Recognizing an exposed strand: a nanobody against a LytTR-type domain

A protein surface made of a short strand flanked by helices poses a double chemical problem. Its exposed backbone offers hydrogen bonds that demand precise geometry, while the surrounding side chains, some oily and some charged, each call for a different kind of partner. Such a site lies on an HTH LytTR-type domain-containing protein from Flavobacteriaceae, the target here, and the binder is a nanobody. All structures and changes in binding described below come from computation, and none has been measured.

Target sequence: MTISGKNKSETLKIFESDFVFAKAQQNYVDVYYKTEIGIEQKTFRNTLSNIMKQLPKAWQVHRSYLVNLDYLTSLEGNARKRFMRISETEETIPISQVYYEALHKRLSN

Starting nanobody: QVQLVESGGGLVQVGGSLRLSCVVSGSVSDYSAMGWYRQAPGKRREMVADILVVGRTTYAGSVKGRFTISRDNAKKTSYLQMNNVKPEDTGVYYCRLYPSDGYWGQGTQVTVSS

Co-folded model of the target and the binder:
Amino acid sequence: MTISGKNKSETLKIFESDFVFAKAQQNYVDVYYKTEIGIEQKTFRNTLSNIMKQLPKAWQVHRSYLVNLDYLTSLEGNARKRFMRISETEETIPISQVYYEALHKRLSN
Amino acid sequence: QVQLVESGGGLVQVGGSLRLSCVVSGSVSDYSAMGWYRQAPGKRREMVADILVVGRTTYAGSVKGRFTISRDNAKKTSYLQMNNVKPEDTGVYYCRLYPSDGYWGQGTQVTVSS
Repeated sequence: MTISGKNKSETLKIFESDFVFAKAQQNYVDVYYKTEIGIEQKTFRNTLSNIMKQLPKAWQVHRSYLVNLDYLTSLEGNARKRFMRISETEETIPISQVYYEALHKRLSN
Repeated sequence: QVQLVESGGGLVQVGGSLRLSCVVSGSVSDYSAMGWYRQAPGKRREMVADILVVGRTTYAGSVKGRFTISRDNAKKTSYLQMNNVKPEDTGVYYCRLYPSDGYWGQGTQVTVSS
């Protein structure tokens, strides 16, 4: 699959299974993906919503985060503060209450 | 209090099959990855297989194609199906619950004989 920013010169070609997670910051989205040497990151000038449309495996779990649930190692915390850990990185990803119910339904199947 | 209880170990002939089970009980997150490790005499404990929450699996190269990890989330159980076993598969097999380093089972012995 191909991921693009608003700048057409910024593109990334990866397999769908190589997408790990994405993080929005201001006007940019950092996309993290698996390579032969580990996890790499590419930054796009774009919105999280537009990036999500290009990522078939993306699940939104926070206003600023998309994840590929295939990499989920644990869902932790309580009703006040939920987060997840994913493989290939030490980063913890927060889960907003707005997104939790759909996530829980998906994981309980 | 979290407990991990392995079962299914024992004696198996070279080329044979064995299925290990690990049941998790106690107050744990409903959604955690599970794994199997093993330790042969005189060697370090090594990863054998991992299975993530939605089923993505990873295997050590020495067991790929012969072993299969699976899980049943309703039963809080992981399984390690060991096929075409070899003498080098002999060892104590430990179940692990992520992300905590402190959640290990007591181990179950697997002995491969000719």

Residues are numbered sequentially along each chain, without an antibody numbering scheme. In the starting model, the nanobody's Tyr31 and Ala33 in CDR1 and Val53 in CDR2 form backbone-to-backbone hydrogen bonds with target Leu75, Thr73 and Leu72, respectively. The rest of CDR2 reaches the target's helical Leu69 to Tyr71, and CDR3 lies near target Glu76. Every substitution is in the nanobody, and each round is compared with the working design, the best obtained up to that point.

Round 1 makes Asp30Arg, reversing the charge of a CDR1 residue with no steady target contact. Predicted affinity falls. The arginine finds no partner either, while the nanobody's Tyr31 gains a hydrogen bond to target Ser108 and its Pro99 loses target Ser74. These small shifts do not clearly explain the result.

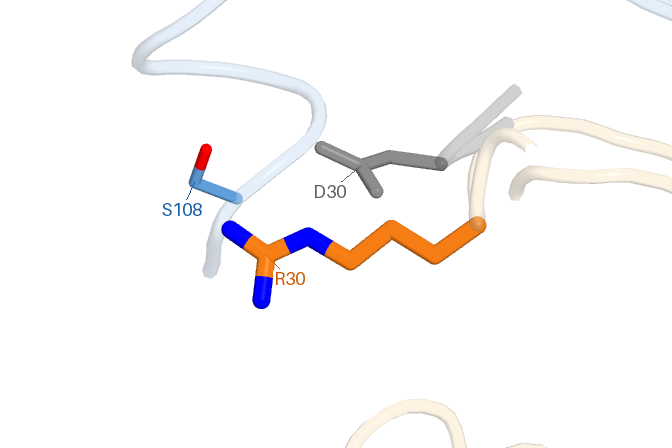
Asp30Arg is shown with target Ser108, with the old side chain gray, the new one orange and target residues blue, as in all the close-ups. These views use one predicted model apiece and draw its polar contacts as dashes; the description keeps to bonds found in a majority of the models.

Round 2 tests Ser29Asp in CDR1, where the serine hydrogen-bonds to the backbone of target Leu75. The substitution is expected to hurt. Aspartate keeps no steady contact, so the likely cost is a lost hydrogen bond, perhaps compounded by the added charge.

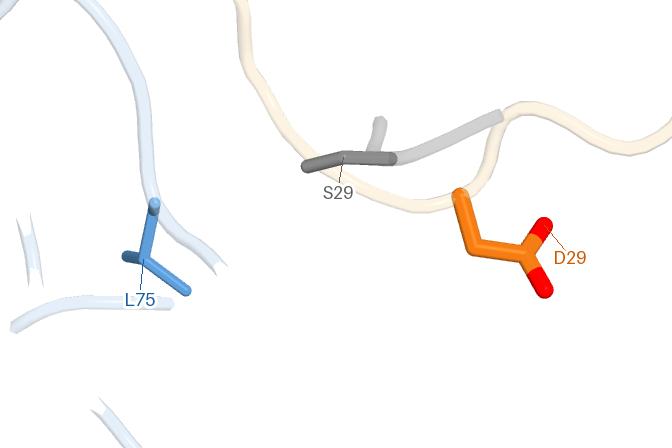
Ser29Asp is shown with target Leu75.

Round 3 exchanges two CDR2 neighbors through Leu52Val and Val53Leu. Leu52 rests on target Tyr71 and Thr73, and Val53 on target Leu72 and Thr73. The variant underperforms badly in silico, and no reliable complex emerges. Since the composition is unchanged, the position of each side chain seems to matter as much as its hydrophobicity.

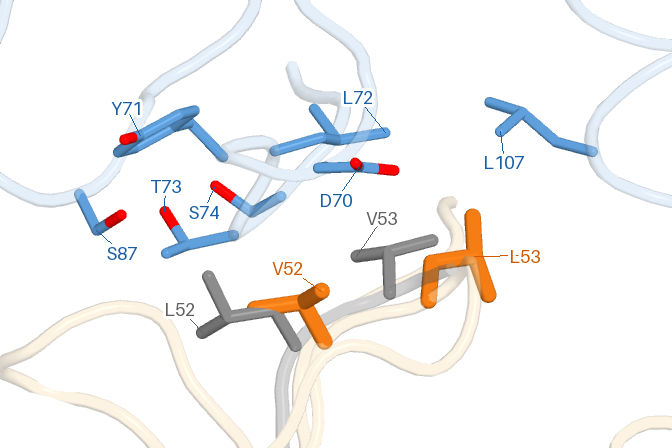
Leu52Val and Val53Leu are shown with target Tyr71, Leu72 and Thr73.

Round 4 combines Leu52Phe with Arg56Lys. Leu52 again starts against target Tyr71 and Thr73, while Arg56, also in CDR2, lies on target Asp70 and Tyr71, close to the like charge of target Lys34. The pair is predicted to bind more tightly and becomes the working design. Phe52 keeps the old contacts and reaches target Ser87. Lys56 stays on Asp70, hydrogen-bonds to Tyr71 and avoids Lys34, and the nanobody's Tyr31 gains a bond to target Ser108. Broader packing or reduced repulsion could be responsible.

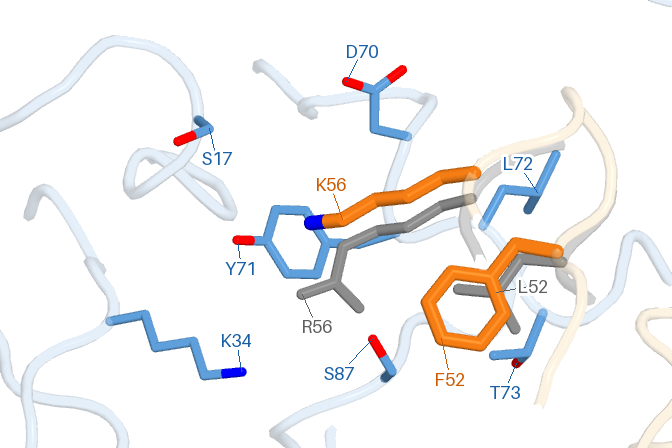
Leu52Phe and Arg56Lys are shown with target Lys34, Asp70, Tyr71, Thr73 and Ser87.

Round 5 introduces Tyr31His and Ser32Thr in CDR1. The tyrosine lies against target Leu75, His104 and Leu107 and hydrogen-bonds to His104 and Ser108, whereas the serine only grazes target Thr73 and Ser74. The result is inferior by the score. His31 retains the backbone bond and both leucines but loses His104 and Ser108, and the nanobody's Ser29 releases Leu75. Thr32 remains marginal, so the shorter ring at 31 is the likelier cause.

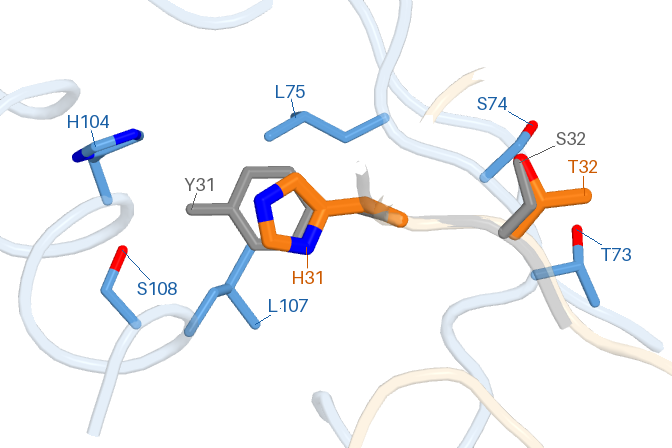
Tyr31His and Ser32Thr are shown with target Thr73, Leu75, His104, Leu107 and Ser108.

Round 6 pairs Ser32Lys, at that lightly engaged serine, with Phe52Tyr, at the ring covering target Tyr71, Thr73 and Ser87. Predicted affinity drops sharply. Yet Lys32 forms a salt bridge with target Glu76, Tyr52 keeps the ring's contacts, and the nanobody's Asn73 bonds to the backbone of target Leu107. Meanwhile its Tyr31 and Lys56 lose hydrogen bonds to target Ser108 and Tyr71, and its Tyr98 leaves target Thr73. The new salt bridge apparently cannot pay for disturbances elsewhere.

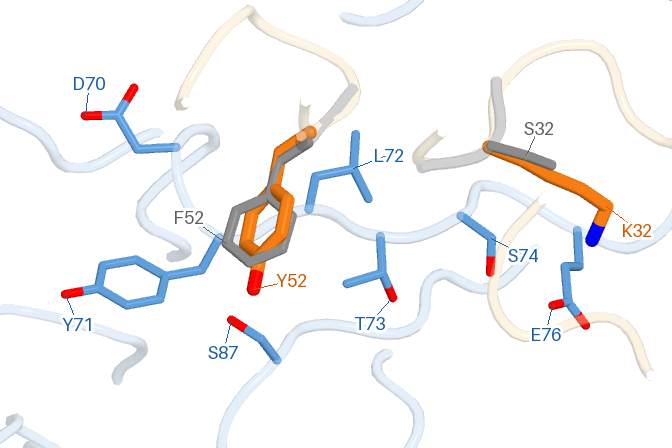
Ser32Lys and Phe52Tyr are shown with target Tyr71, Thr73, Glu76 and Ser87.

Round 7 applies Tyr31Phe and Val53Asn, altering the residues that pair with the backbone of target Leu75 and Leu72 and pack against those leucines. This variant is predicted to bind far more weakly, and its placement is uncertain. Phenylalanine lacks the hydroxyl that can engage target His104 and Ser108, and asparagine brings a polar amide to an oily contact. Either could account for the loss.

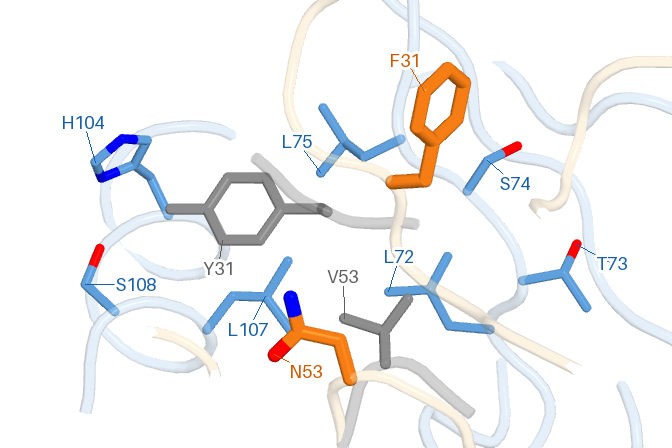
Tyr31Phe and Val53Asn, laid onto the earlier design's pose, are shown with target Leu72, Leu75, His104 and Ser108.

Round 8 makes Phe52Trp and, in CDR3, Tyr98Phe. Both old rings touch target Thr73, with Phe52 also meeting target Tyr71 and Ser87. The combination is far inferior by the score and yields no trustworthy binding mode. The indole may be too bulky here, although the missing hydroxyl at 98 could contribute.

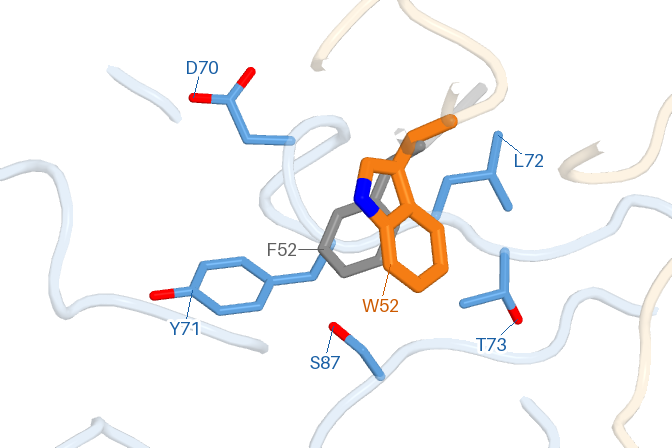
Phe52Trp is shown with target Tyr71, Thr73 and Ser87.

Round 9 tries Tyr31Ile and Val53Thr, replacing the ring that spans target Leu75, His104 and Leu107 and the valine on target Leu72 and Thr73. The substitutions are expected to hurt severely, and the model cannot settle on a complex. Both newcomers suit extended backbone, but isoleucine lacks tyrosine's reach and threonine trades a methyl for a hydroxyl, so a liking for strands seems insufficient.

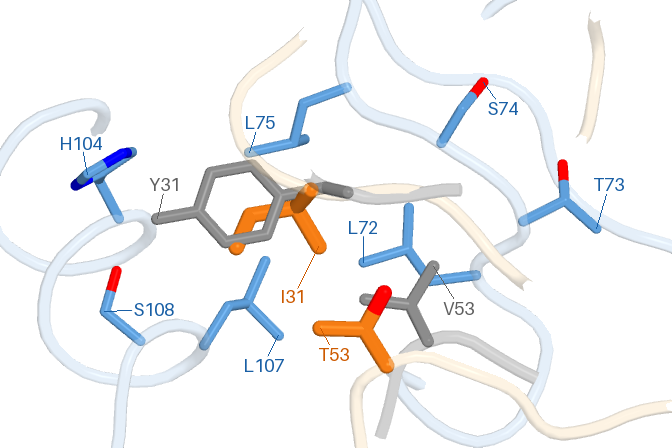
Tyr31Ile and Val53Thr are shown with target Leu72, Thr73, Leu75, His104 and Leu107.

Round 10 installs Tyr31Arg and Ala33Arg at the CDR1 residues that pair with and rest on target Leu75 and Thr73. Predicted affinity plunges, leaving no dependable structure. Long, charged side chains probably fit poorly where the two backbones must approach closely.

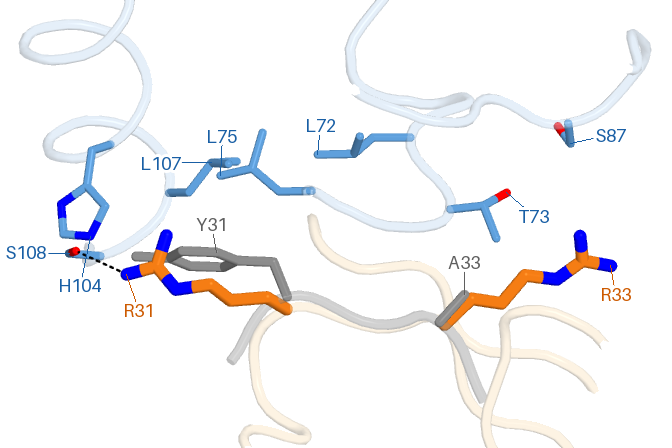
Tyr31Arg and Ala33Arg are shown with target Thr73, Leu75, His104 and Leu107.

Round 11 makes Lys56Arg alone, undoing the lysine that touches target Asp70 and hydrogen-bonds to target Tyr71. Predicted binding is essentially unchanged, and lysine stays. Arginine again lies on both residues, near target Lys34. That repulsion therefore seems minor, and the gain in round 4 probably came mainly from Phe52.

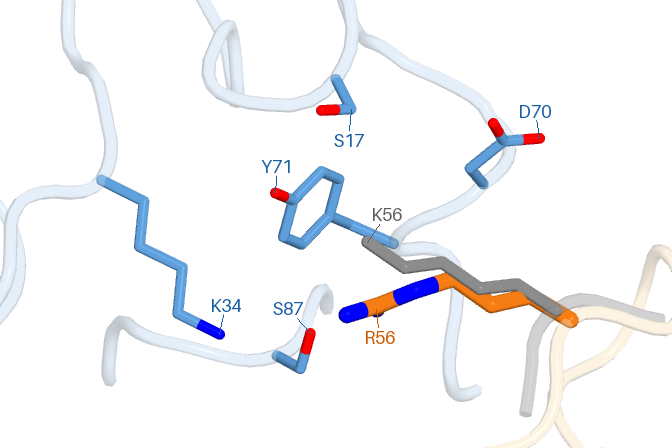
Lys56Arg is shown with target Lys34, Asp70 and Tyr71.

Round 12 brings Ser32Leu and Ala33Leu. The serine skims target Thr73 and Ser74, and the alanine sits directly on Thr73. The variant underperforms by a wide margin in silico, with no convincing docked arrangement. The added bulk may hold the paired backbones apart.

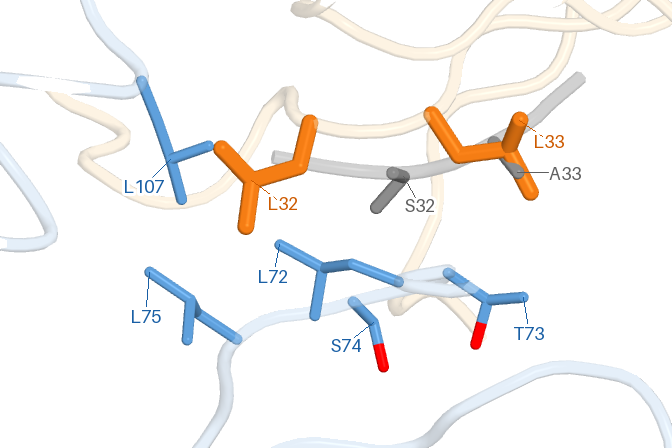
Ser32Leu and Ala33Leu are shown with target Thr73 and Ser74.

Round 13 joins Phe52Leu to Pro99Arg. The phenylalanine covers target Tyr71, Thr73 and Ser87, and the CDR3 proline lies on target Ser74, Glu76 and Arg85. Predicted affinity rises, and both substitutions enter the working design. Arg99 hydrogen-bonds to the backbone of target Leu75 and lies along Glu76, which the nanobody's Ser100 now engages through backbone and side-chain hydrogen bonds. Leu52 gives up Ser87, the nanobody's Tyr31, Lys56 and Tyr98 each shed a contact, and Lys56 nears target Lys34. The new CDR3 network plausibly outweighs these losses, though neither substitution is tested alone.

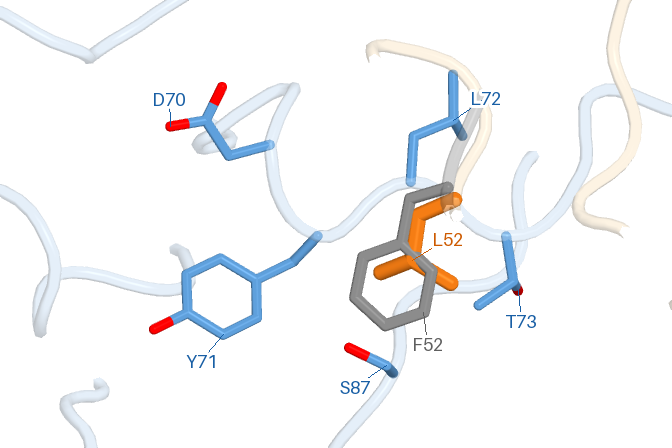
Phe52Leu is shown with target Tyr71, Thr73 and Ser87.

Round 14 tests Val54Leu in CDR2, where valine touches target Leu69 and Asp70. It outperforms the working design in silico and is carried forward. Leucine keeps Leu69 and exchanges Asp70 for target Leu107. The longer side chain appears to bridge two hydrophobic residues on separate helices, a better match than lying beside a carboxylate.

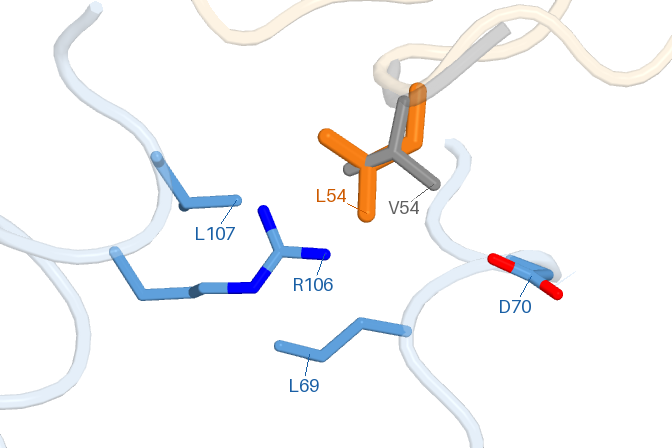
Val54Leu is shown with target Leu69, Asp70 and Leu107.

Round 15 combines Lys56Asn and Ser100Gln. The lysine now rests on target Tyr71, and the serine holds target Glu76. The pair is predicted to bind more weakly. Asn56 bonds to the backbone of target Asp70 but leaves Tyr71, while Gln100 keeps only its backbone bond to Glu76. Losing either the aromatic contact or the well-placed hydroxyl could explain the decline.

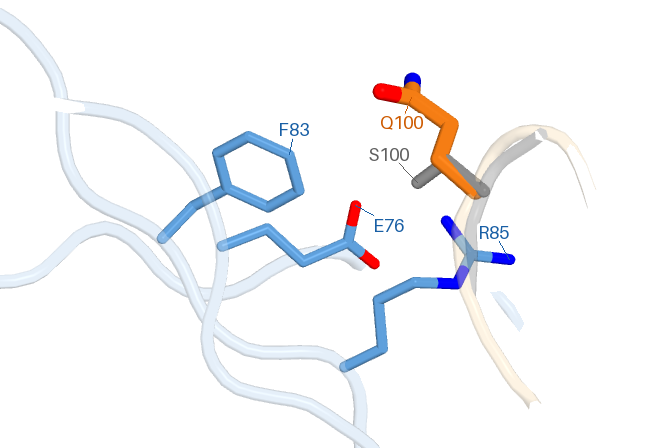
Ser100Gln is shown with target Glu76, Phe83 and Arg85.

Round 16 puts Lys56Tyr and Ser100Trp at the same contacts with target Tyr71 and Glu76. This variant is much inferior by the score. Tyr56 shifts to target Asp70, and Trp100 keeps the backbone bond and meets target Arg85, but the side-chain bond to Glu76 disappears, as does the packing of the nanobody's Arg99 there. Large rings seem a poor exchange for that network.

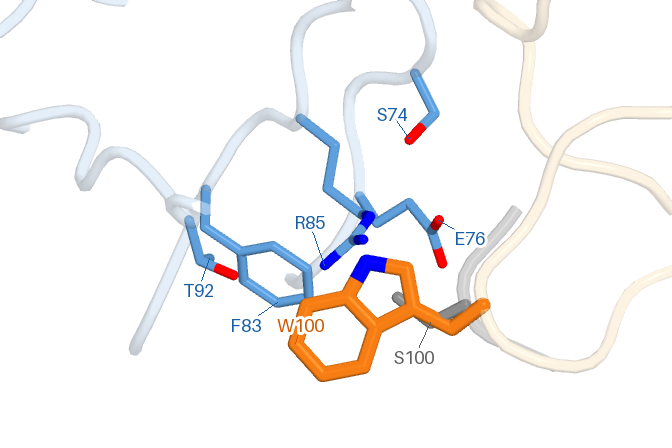
Ser100Trp is shown with target Glu76, Phe83 and Arg85.

Round 17 makes Tyr98Phe and Arg99Lys. Tyr98 now only brushes target Thr73 and Ser74, while Arg99 engages target Leu75 and Glu76. Predicted affinity declines. Phe98 remains peripheral, and Lys99 makes only glancing contact, without the hydrogen bond. Arginine's longer reach and multiple donors probably matter more than positive charge alone.

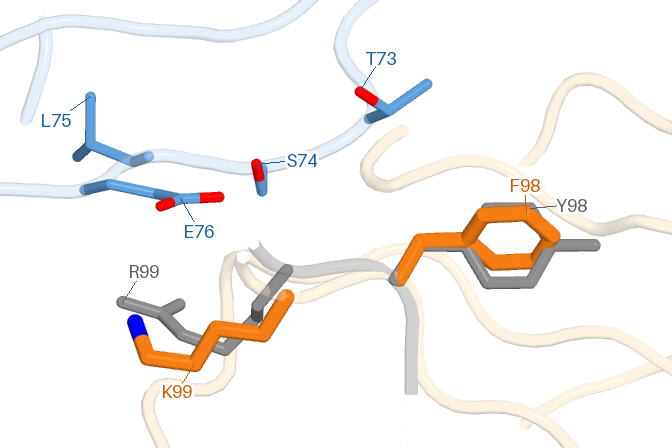
Tyr98Phe and Arg99Lys are shown with target Thr73, Ser74, Leu75 and Glu76.

Round 18 applies Leu52Gln and Lys56Pro to two residues that both lean on target Tyr71. The change is expected to hurt greatly. Gln52 hydrogen-bonds to target Thr73 and Pro56 touches target Asp70, but neither covers Tyr71. Uncovering that ring is a likely cost, and proline may also constrain the loop.

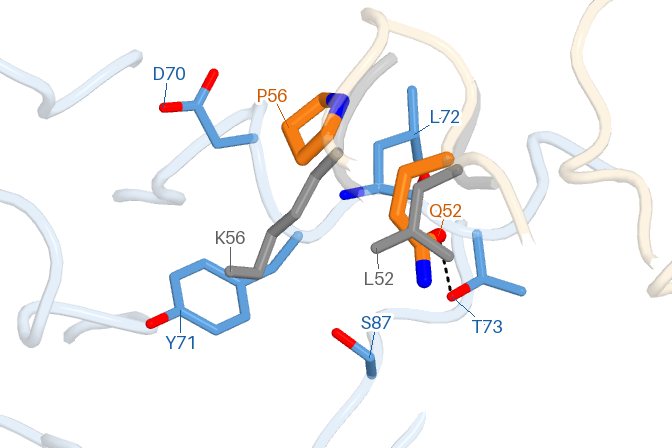
Leu52Gln and Lys56Pro are shown with target Asp70, Tyr71 and Thr73.

Round 19 tests Ser29Ile, at a serine that by now hardly reaches target Leu75. The score is about level, and serine is retained. Isoleucine makes no steady contact, and with the earlier hydrogen bond already gone there is presumably little to lose.

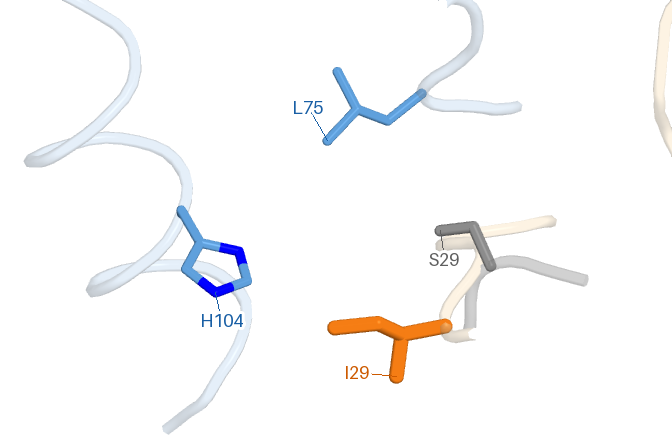
Ser29Ile is shown with target Leu75 and His104.

The best design overall is that of round 14, which differs from the start by Val54Leu, Arg56Lys and Pro99Arg. Its interface is modelled with confidence, and it is predicted to bind far more tightly than the starting nanobody.

Final nanobody: QVQLVESGGGLVQVGGSLRLSCVVSGSVSDYSAMGWYRQAPGKRREMVADILVLGKTTYAGSVKGRFTISRDNAKKTSYLQMNNVKPEDTGVYYCRLYRSDGYWGQGTQVTVSS

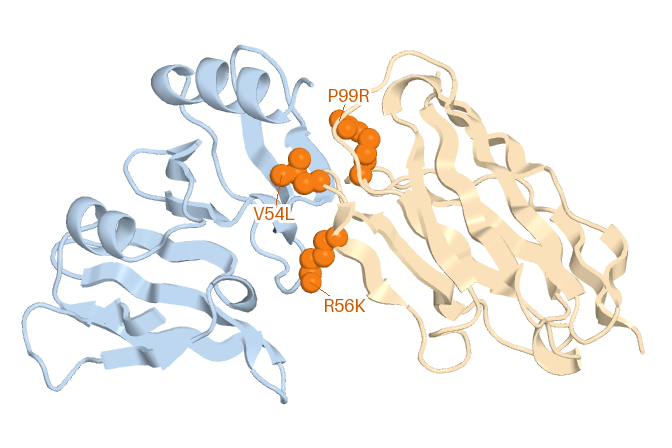
The whole final complex is shown with the target pale blue, the binder pale orange and side chains that differ from the start as orange spheres.

For this target, the predictions favor a binder that pairs with the backbone of Leu72, Thr73 and Leu75 and matches the chemistry on either side. In the nanobody, that means keeping tyrosine at 31 to reach target His104 and Ser108, small residues at 32 and 33, and valine at 53, although these positions were varied only in pairs. Leucine or phenylalanine at 52 and lysine or arginine at 56 cover target Tyr71, and leucine at 54 spans target Leu69 and Leu107. Arginine at 99 and serine at 100 supply hydrogen bonds to target Leu75 and Glu76. The predictions disfavor bulk where the backbones meet, polar replacements at hydrophobic contacts, aspartate at 29, arginine at 30, and new contacts bought by disturbing the surrounding network.